The target was a DUF4250 domain-containing protein from Clostridium, possibly just one domain of it. Its binding site combined helical surfaces with strands and loops near the end of the chain, and the binder was an antibody Fv.

Target sequence: MIIDKDQIRNMNPYILLSLVNTKLRDEFENLKDFCKTYDLKEDEIITKMKTIDYKYDSEINQFTSI

Starting design: VH: EVQLVQSGAEVKKPGESLKISCKGSGYNFASYPYGWVRQMPGKGLEWMGIIEPEESIIRYSPSFQGQVTISADKSITTAYLQWSSLKASDTAMYYCARPERYTRTGAFALWGQGTLVTVSS VL: DIVMTQTPLSSPVTLGQPASISCRSSQSLLELNGLKPLSWLQQRPGQPPRLLIYEISNRFSGVPDRFSGSGAGTDFTLKISRVEAEDVGVYYCMQKLGSRSTFGGGTKVEIK

Modelled complex:
Amino acid sequence: MIIDKDQIRNMNPYILLSLVNTKLRDEFENLKDFCKTYDLKEDEIITKMKTIDYKYDSEINQFTSI
Amino acid sequence: EVQLVQSGAEVKKPGESLKISCKGSGYNFASYPYGWVRQMPGKGLEWMGIIEPEESIIRYSPSFQGQVTISADKSITTAYLQWSSLKASDTAMYYCARPERYTRTGAFALWGQGTLVTVSS
Amino acid sequence: DIVMTQTPLSSPVTLGQPASISCRSSQSLLELNGLKPLSWLQQRPGQPPRLLIYEISNRFSGVPDRFSGSGAGTDFTLKISRVEAEDVGVYYCMQKLGSRSTFGGGTKVEIK
Repeated sequence: MIIDKDQIRNMNPYILLSLVNTKLRDEFENLKDFCKTYDLKEDEIITKMKTIDYKYDSEINQFTSI
Repeated sequence: EVQLVQSGAEVKKPGESLKISCKGSGYNFASYPYGWVRQMPGKGLEWMGIIEPEESIIRYSPSFQGQVTISADKSITTAYLQWSSLKASDTAMYYCARPERYTRTGAFALWGQGTLVTVSS
Repeated sequence: DIVMTQTPLSSPVTLGQPASISCRSSQSLLELNGLKPLSWLQQRPGQPPRLLIYEISNRFSGVPDRFSGSGAGTDFTLKISRVEAEDVGVYYCMQKLGSRSTFGGGTKVEIK
């Protein structure tokens, strides 16, 4: 799946959560590498996940609920 | 040892203030959120609210919004629950809890021992 | 808020026999693209709650394999394959969607 700014802005945040967490688990060592690969800004993903009370946990490389 | 230790039992009168504590030890306190749960005598569990201490994100159940204050002090690794004016209906057991890291949806895995609060005239 | 409804309220069980506890949510918990925000807690008499099952079916560390969870959508089940004396207590389902949680009303398991 191709991920860009418009998709992030418009995607249901729980669907985005599932997508990003799957990619982080399977393909990327951290959020920075994920964002670099897809030409995304970390802050935009982090802000979107905060709307559903999820935050990035770098120790397990996953977004987890508050 | 990784644990949550709550402050001791309280016997109070209506109208008095109270602040109870939940001290986390054996881990990085600020990296986890802390939930508060009420259990009235003979009743079930009720979620009161939660605090994420790093960014000071606080969420309350609608039933408890404006009724209690949730806070934390990272420097002494402690979460708090407080009332400005207790009522007899606040008599209950109060638990704090936090998730385990691998329970990604935030299931409450680590629980304090509970603080019994008795409010009577 | 999501309402969690548990049945039965009380489950007296003969020692060594199975027990089954049902939890129903007021809205689907699985329409969120595979997110599984349903867990089960055990509260033995006089003790704080203890996590048994997270993400519908995963046993937490140290939980015996006689406990199992299942479900989808709005309907979830906790099963105890062979009830032991130490399993007496109250069982709660819990949902946690983001930061917010709700508990079921509880099911008391007791030996008859």

All structures and binding outcomes described here were computed predictions, not measurements. Binder residues carry H: for the heavy chain or L: for the light chain, while target residues have no prefix. Numbering is sequential along each chain.

## Variant 1: H:Glu52Asp

In CDR-H2 of the starting design, H:Glu52 formed a salt bridge with Lys55 and lay against both Lys55 and Ile66. With aspartate in its place, predicted recognition of the target was better, and this variant became the current lead.

Aspartate kept those contacts. Nearby, the H:Ser31 backbone gained a hydrogen bond to Lys55 and H:Glu55 settled against the same lysine, although H:Ile57 left Ile66. The shorter acid may have drawn Lys55 closer to its other partners.

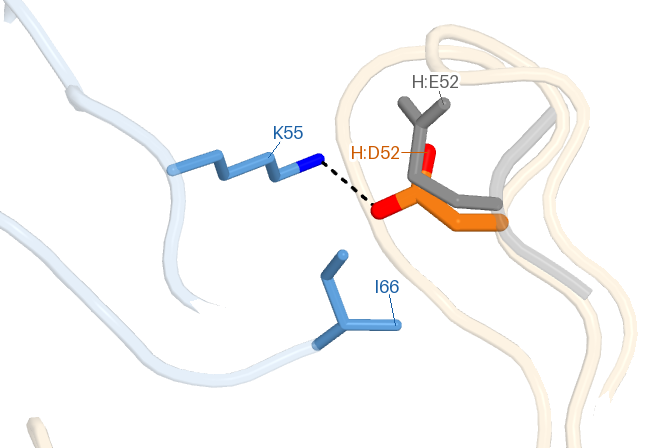
H:Glu52Asp is shown with the old side chain gray, the new one orange, and target residues Lys55 and Ile66 blue. Here and below, any dashes link polar atoms that lie close in one sampled model; the text follows the consensus of the predictions, so the two can differ.

## Variant 2: L:Gly98Tyr

L:Gly98, in CDR-L3, lightly brushed Tyr14, Ile52, Asp53, Tyr54, Ser65 and Ile66. When it became tyrosine, predicted binding went down.

No reliable pose emerged. Glycine has no side chain, and so many close neighbors probably left little room for a ring.

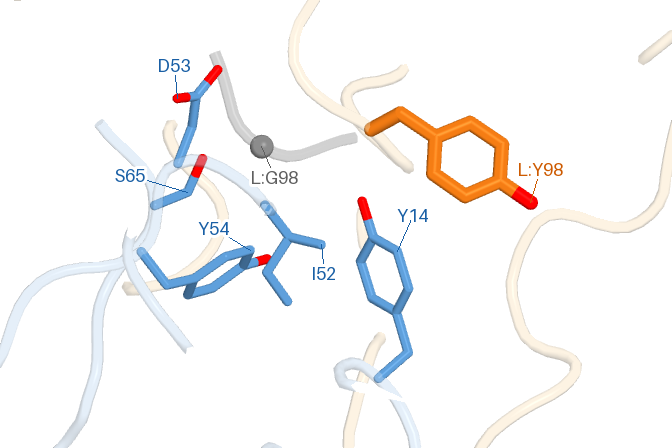
L:Gly98Tyr is shown among Tyr14, Ile52, Asp53, Tyr54 and Ser65.

## Variant 3: H:Glu55Asp

H:Glu55, in CDR-H2, made a salt bridge with Lys50 and rested against Lys55. According to the prediction, shortening it to aspartate made the binder worse at holding the target.

The salt bridge switched to Lys55. H:Ile57 regained Ile66, but H:Asp52 lost it, and the H:Ser31 hydrogen bond disappeared. Glutamate's extra carbon was probably needed to reach Lys50.

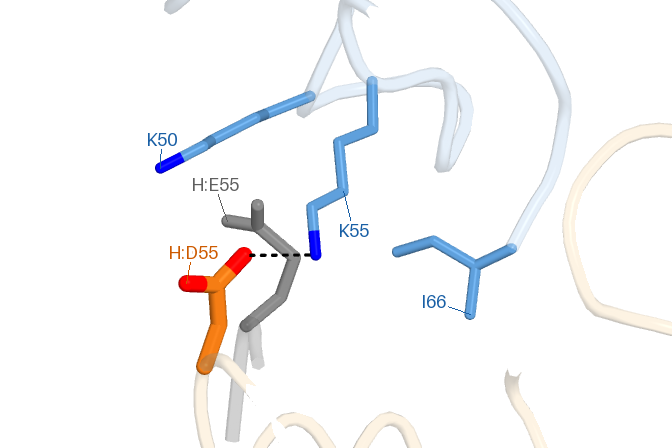
H:Glu55Asp appears with Lys50, Lys55 and Ile66.

## Variant 4: L:Gly98Leu

Leucine replaced the CDR-L3 glycine that skimmed Ile52, Asp53 and their neighbors. In this variant, modelled recognition was poorer.

The binder could not be placed with confidence. Leucine is more flexible than tyrosine, but was presumably still too bulky.

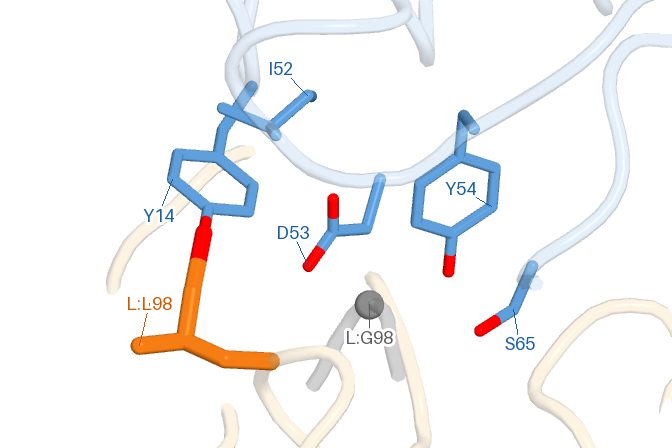
L:Gly98Leu is drawn with Tyr14, Ile52, Asp53, Tyr54 and Ser65.

## Variant 5: H:Asp52Phe

H:Asp52 paired with Lys55 and touched Ile66. When phenylalanine took its place, expected binding fell sharply.

The pose was uncertain. A ring might have suited Ile66, but this one removed a charge partner from Lys55 and likely crowded the site.

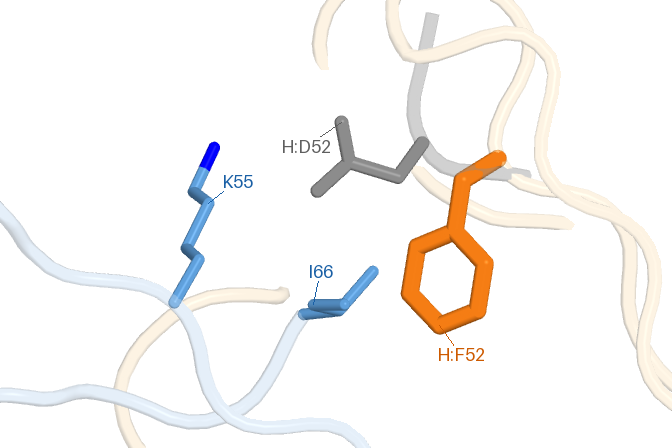
H:Asp52Phe is shown beside Lys55 and Ile66.

## Variant 6: H:Arg59Asn

H:Arg59, in CDR-H2, formed a salt bridge with Asp53. Asparagine was predicted to make the binder much worse at holding the target.

There was no dependable structure to inspect. Asparagine is short and neutral, so the missing salt bridge was the likely cause.

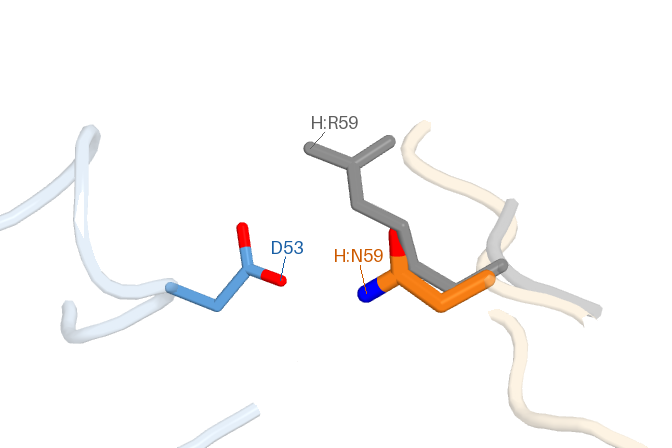
H:Arg59Asn is overlaid on the current lead's pose beside Asp53.

## Variant 7: L:Leu35Ile

L:Leu35, in CDR-L1, lay against Tyr14 and Leu17. In the isoleucine variant, predicted recognition was about the same, and the current lead kept its leucine.

Isoleucine touched the same two residues, while H:Asp52 lost its packing against Lys55. This helical patch seemed to accept either hydrophobic shape.

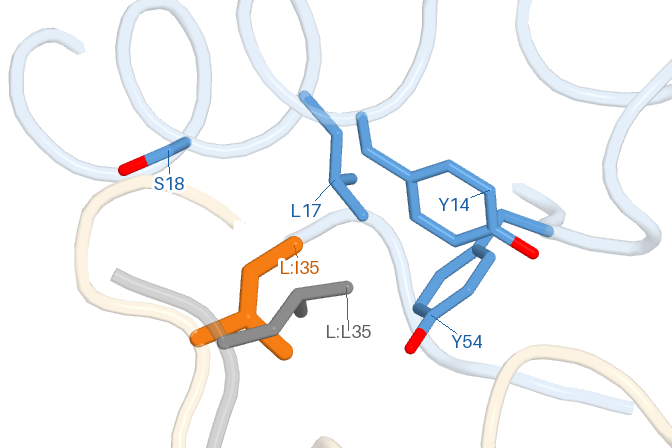
L:Leu35Ile appears with Tyr14, Leu17, Ser18 and Tyr54.

## Variant 8: L:Ser99Lys

L:Ser99, in CDR-L3, hydrogen-bonded to Asp53 and nestled against it and Ile66. On substitution with lysine, computed binding dropped.

No convincing pose was obtained. Lysine could in principle pair with Asp53, but its long chain probably did not fit where serine had.

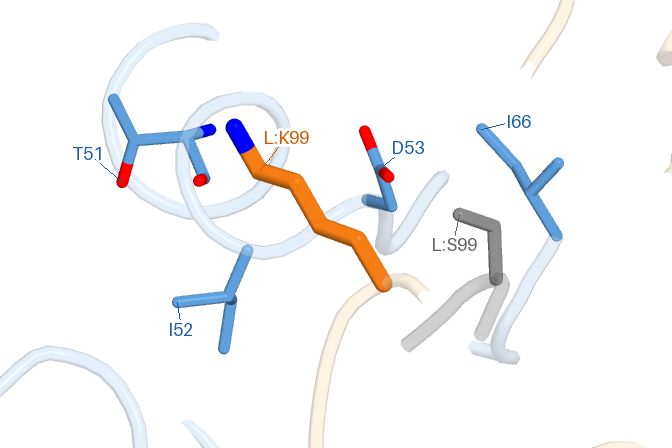
L:Ser99Lys is overlaid on the current lead's pose near Thr51, Ile52, Asp53 and Ile66.

## Variant 9: H:Asp52Arg

This substitution reversed the charge of H:Asp52, which had contacted Lys55 and Ile66. According to the prediction, it left the binder far less able to hold the target.

The new contacts could not be established, but a long, positive side chain would be expected to repel Lys55.

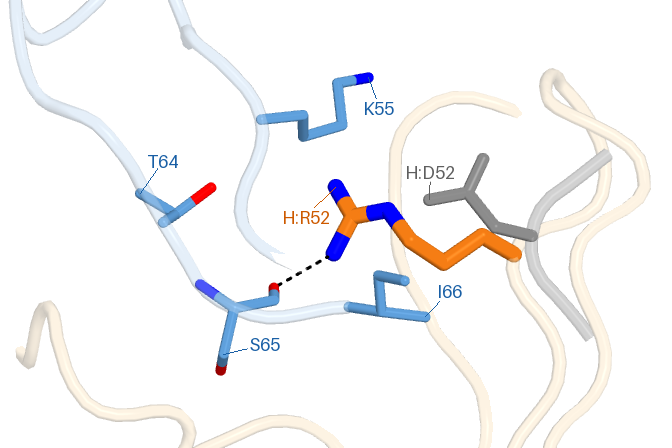
H:Asp52Arg is drawn with Lys55, Thr64, Ser65 and Ile66.

## Variant 10: L:Leu97Ile

L:Leu97, in CDR-L3, only grazed Tyr14 in the current lead. In the isoleucine variant, predicted recognition was better, and the substitution was carried forward alongside H:Glu52Asp.

Isoleucine also only grazed Tyr14, and a backbone hydrogen bond from L:Asn33 to Ser18 was lost. The contacts did not explain the gain.

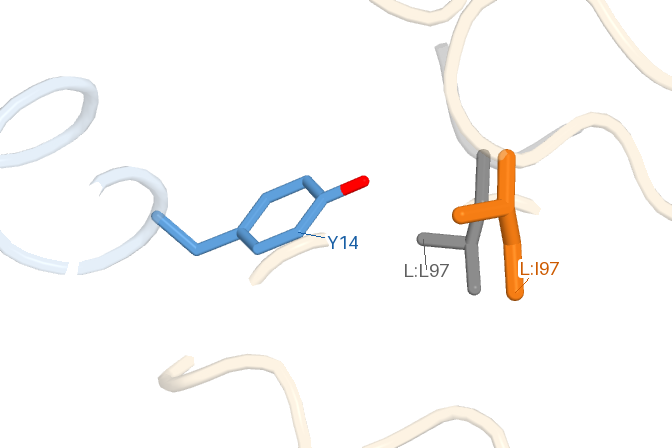
L:Leu97Ile is shown next to Tyr14.

## Variant 11: L:Ser99Thr

L:Ser99 still hydrogen-bonded to Asp53 and touched Ile66. When it became threonine, predicted binding fell steeply.

The complex had no trustworthy pose. Threonine keeps the hydroxyl and adds only a methyl group, so this result, like the lysine one, suggested a tight space.

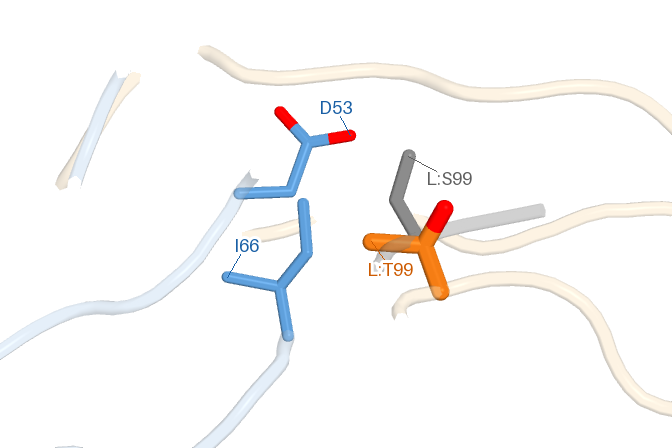
L:Ser99Thr appears with Asp53 and Ile66.

## Variant 12: L:Gly98Tyr

Tyrosine again replaced the glycine lying close to Ile52, Asp53 and Tyr54, this time next to L:Ile97. The prediction made this binder much worse at holding the target.

Its placement was again uncertain. Changing the neighboring residue had apparently opened no room for a ring.

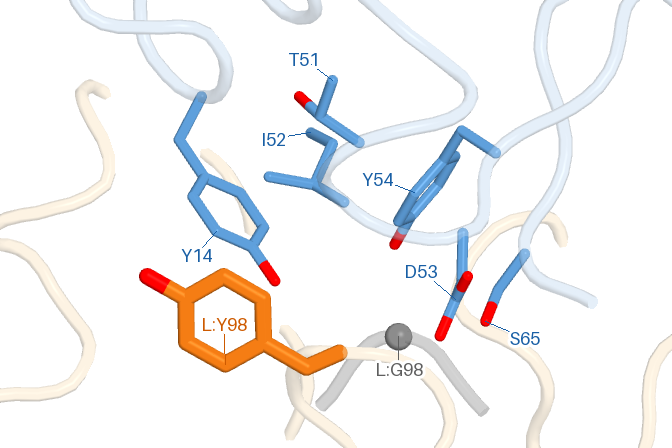
L:Gly98Tyr is shown among Tyr14, Thr51, Ile52, Asp53, Tyr54 and Ser65.

## Variant 13: H:Asp52Tyr

Tyrosine replaced the CDR-H2 aspartate that engaged Lys55 and Ile66. In this variant, modelled recognition was far poorer.

No clear binding arrangement emerged. As with phenylalanine, added bulk and lost charge were plausible causes, and a hydroxyl did not appear to compensate.

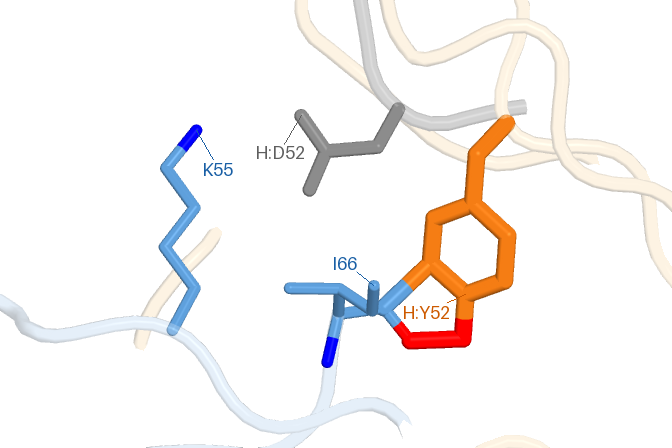
H:Asp52Tyr is drawn beside Lys55 and Ile66.

## Variant 14: H:Glu54Trp

H:Glu54, in CDR-H2, supplied another salt bridge to Lys55. With tryptophan there, expected binding went down.

The ring found no consistent contact with the target. Hydrogen bonds appeared from H:Arg104 to Gln62 and from the L:Asn33 backbone to Ser18, but seemingly did not make up for the lost charge pair.

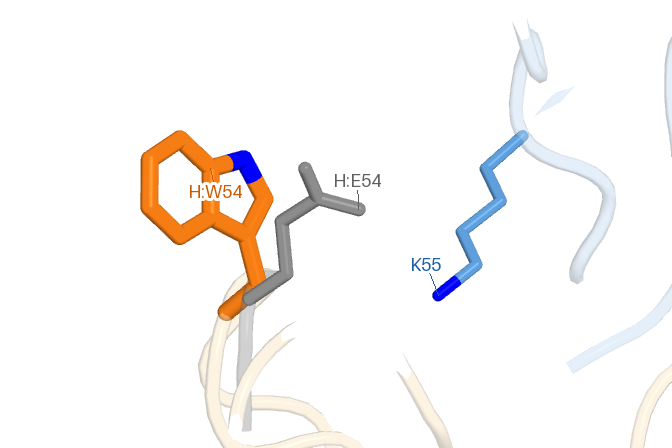
H:Glu54Trp is shown with Lys55.

## Variant 15: L:Gly98Val

Valine, smaller than leucine or tyrosine, replaced the glycine that brushed Ile52, Asp53, Ser65 and nearby residues. According to the prediction, it greatly weakened the binder's hold.

Valine pressed against Ile52 and Asp53, and L:Leu35 gained contact with Leu17. However, Ser65 lost hydrogen bonds to L:Lys96 and to the backbones of H:Thr105 and H:Gly106. Even a modest side chain may have wedged the surfaces out of register.

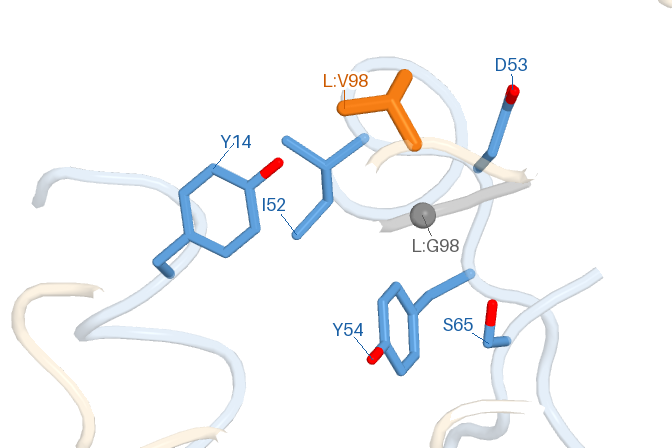
L:Gly98Val appears among Tyr14, Ile52, Asp53, Tyr54 and Ser65.

## Variant 16: H:Pro33Asp

H:Pro33, in CDR-H1, rested against Ile66. In the aspartate variant, computed recognition was much poorer.

The pose could not be trusted. The substitution probably put a charge against a nonpolar side chain, and it also removed proline's restraint on the loop.

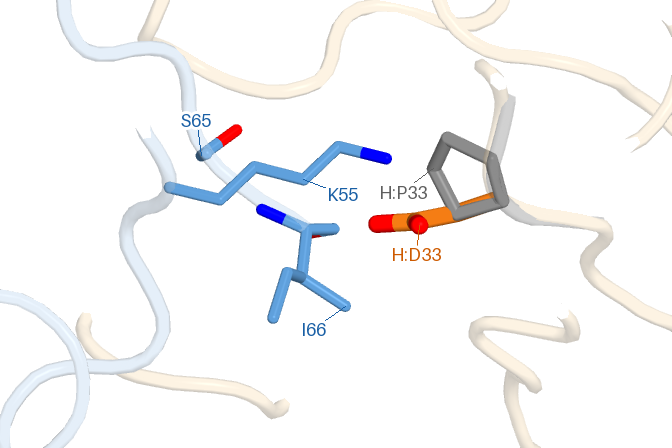
H:Pro33Asp is overlaid on the current lead's pose with Lys55, Ser65 and Ile66.

## Variant 17: H:Pro33Tyr

The same proline beside Ile66 was exchanged for tyrosine. With this substitution, predicted binding dropped sharply.

Again the binder had no reliable placement. Together, the two results suggested that this position needed something compact and nonpolar, and perhaps rigid too.

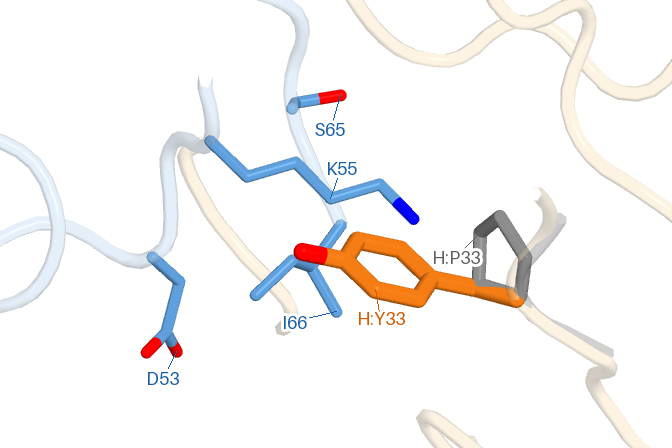
H:Pro33Tyr is overlaid on the current lead's pose with Asp53, Lys55, Ser65 and Ile66.

## Variant 18: L:Gly34Pro

L:Gly34, in CDR-L1, had no persistent contact with the target. Proline was predicted to make the binder far better at holding the target, and this variant became the current lead.

The ring sat against Tyr14, Ile15 and Ser18. L:Asn33 gained a hydrogen bond to Tyr54, H:Arg104 gained one to Gln62, and H:Ile57 returned to Ile66. Meanwhile, L:Leu35 left Tyr14, and H:Thr105 and H:Gly106 lost their backbone bonds to Ser65, which were evidently dispensable here. Proline likely helped by covering the helix surface and stiffening the loop.

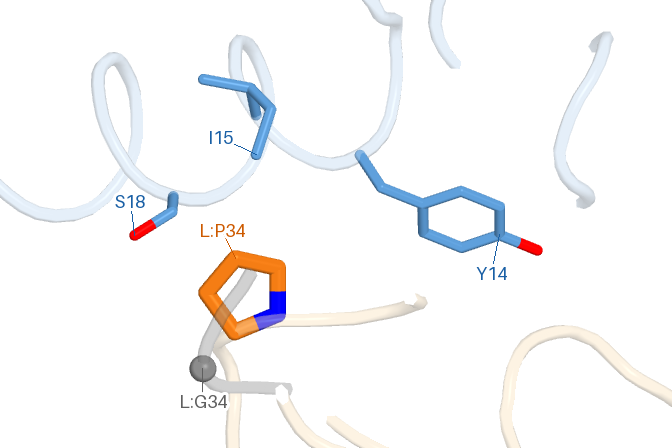
L:Gly34Pro is shown with Tyr14, Ile15 and Ser18.

## The final design and the target's preferences

The best design combined H:Glu52Asp/L:Leu97Ile/L:Gly34Pro. It was predicted to bind far better than the starting design, with a confidently modelled interface.

Final design: VH: EVQLVQSGAEVKKPGESLKISCKGSGYNFASYPYGWVRQMPGKGLEWMGIIDPEESIIRYSPSFQGQVTISADKSITTAYLQWSSLKASDTAMYYCARPERYTRTGAFALWGQGTLVTVSS VL: DIVMTQTPLSSPVTLGQPASISCRSSQSLLELNPLKPLSWLQQRPGQPPRLLIYEISNRFSGVPDRFSGSGAGTDFTLKISRVEAEDVGVYYCMQKIGSRSTFGGGTKVEIK

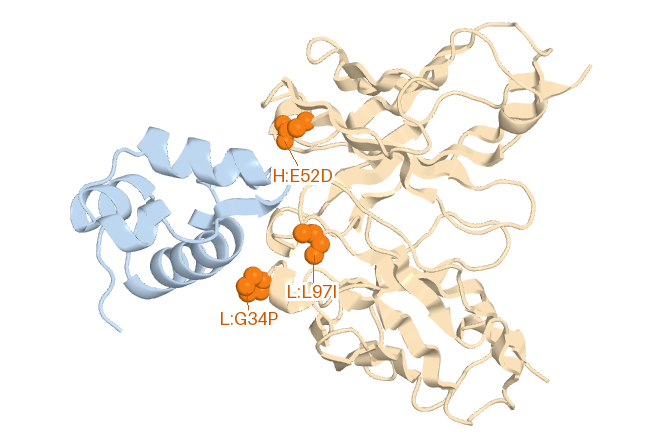
The whole final complex is shown with the target pale blue, the binder pale orange, and the side chains of H:Asp52, L:Pro34 and L:Ile97 as orange spheres.

On the heavy chain, the predictions favored complementary charges with suitable reach: short H:Asp52 together with H:Glu54 for Lys55, the longer H:Glu55 for Lys50, and H:Arg59 for Asp53. Compact H:Pro33 suited Ile66. H:Arg101 paired with Asp57 and Glu59, and H:Arg104 bonded to Gln62 and Ser65, although neither arginine was varied.

On the light chain, they favored nonpolar residues along the Tyr14 helix: proline at L:34, leucine or isoleucine at L:35, and isoleucine at L:97. Near Asp53 and Ser65, where the unvaried L:Lys96 also contributed hydrogen bonds, they preferred the very small L:Gly98 and L:Ser99.

The predictions argued against enlarging those two small residues, putting a ring or positive charge at H:52, placing charge or bulk at H:33, or giving up the CDR-H2 salt bridges.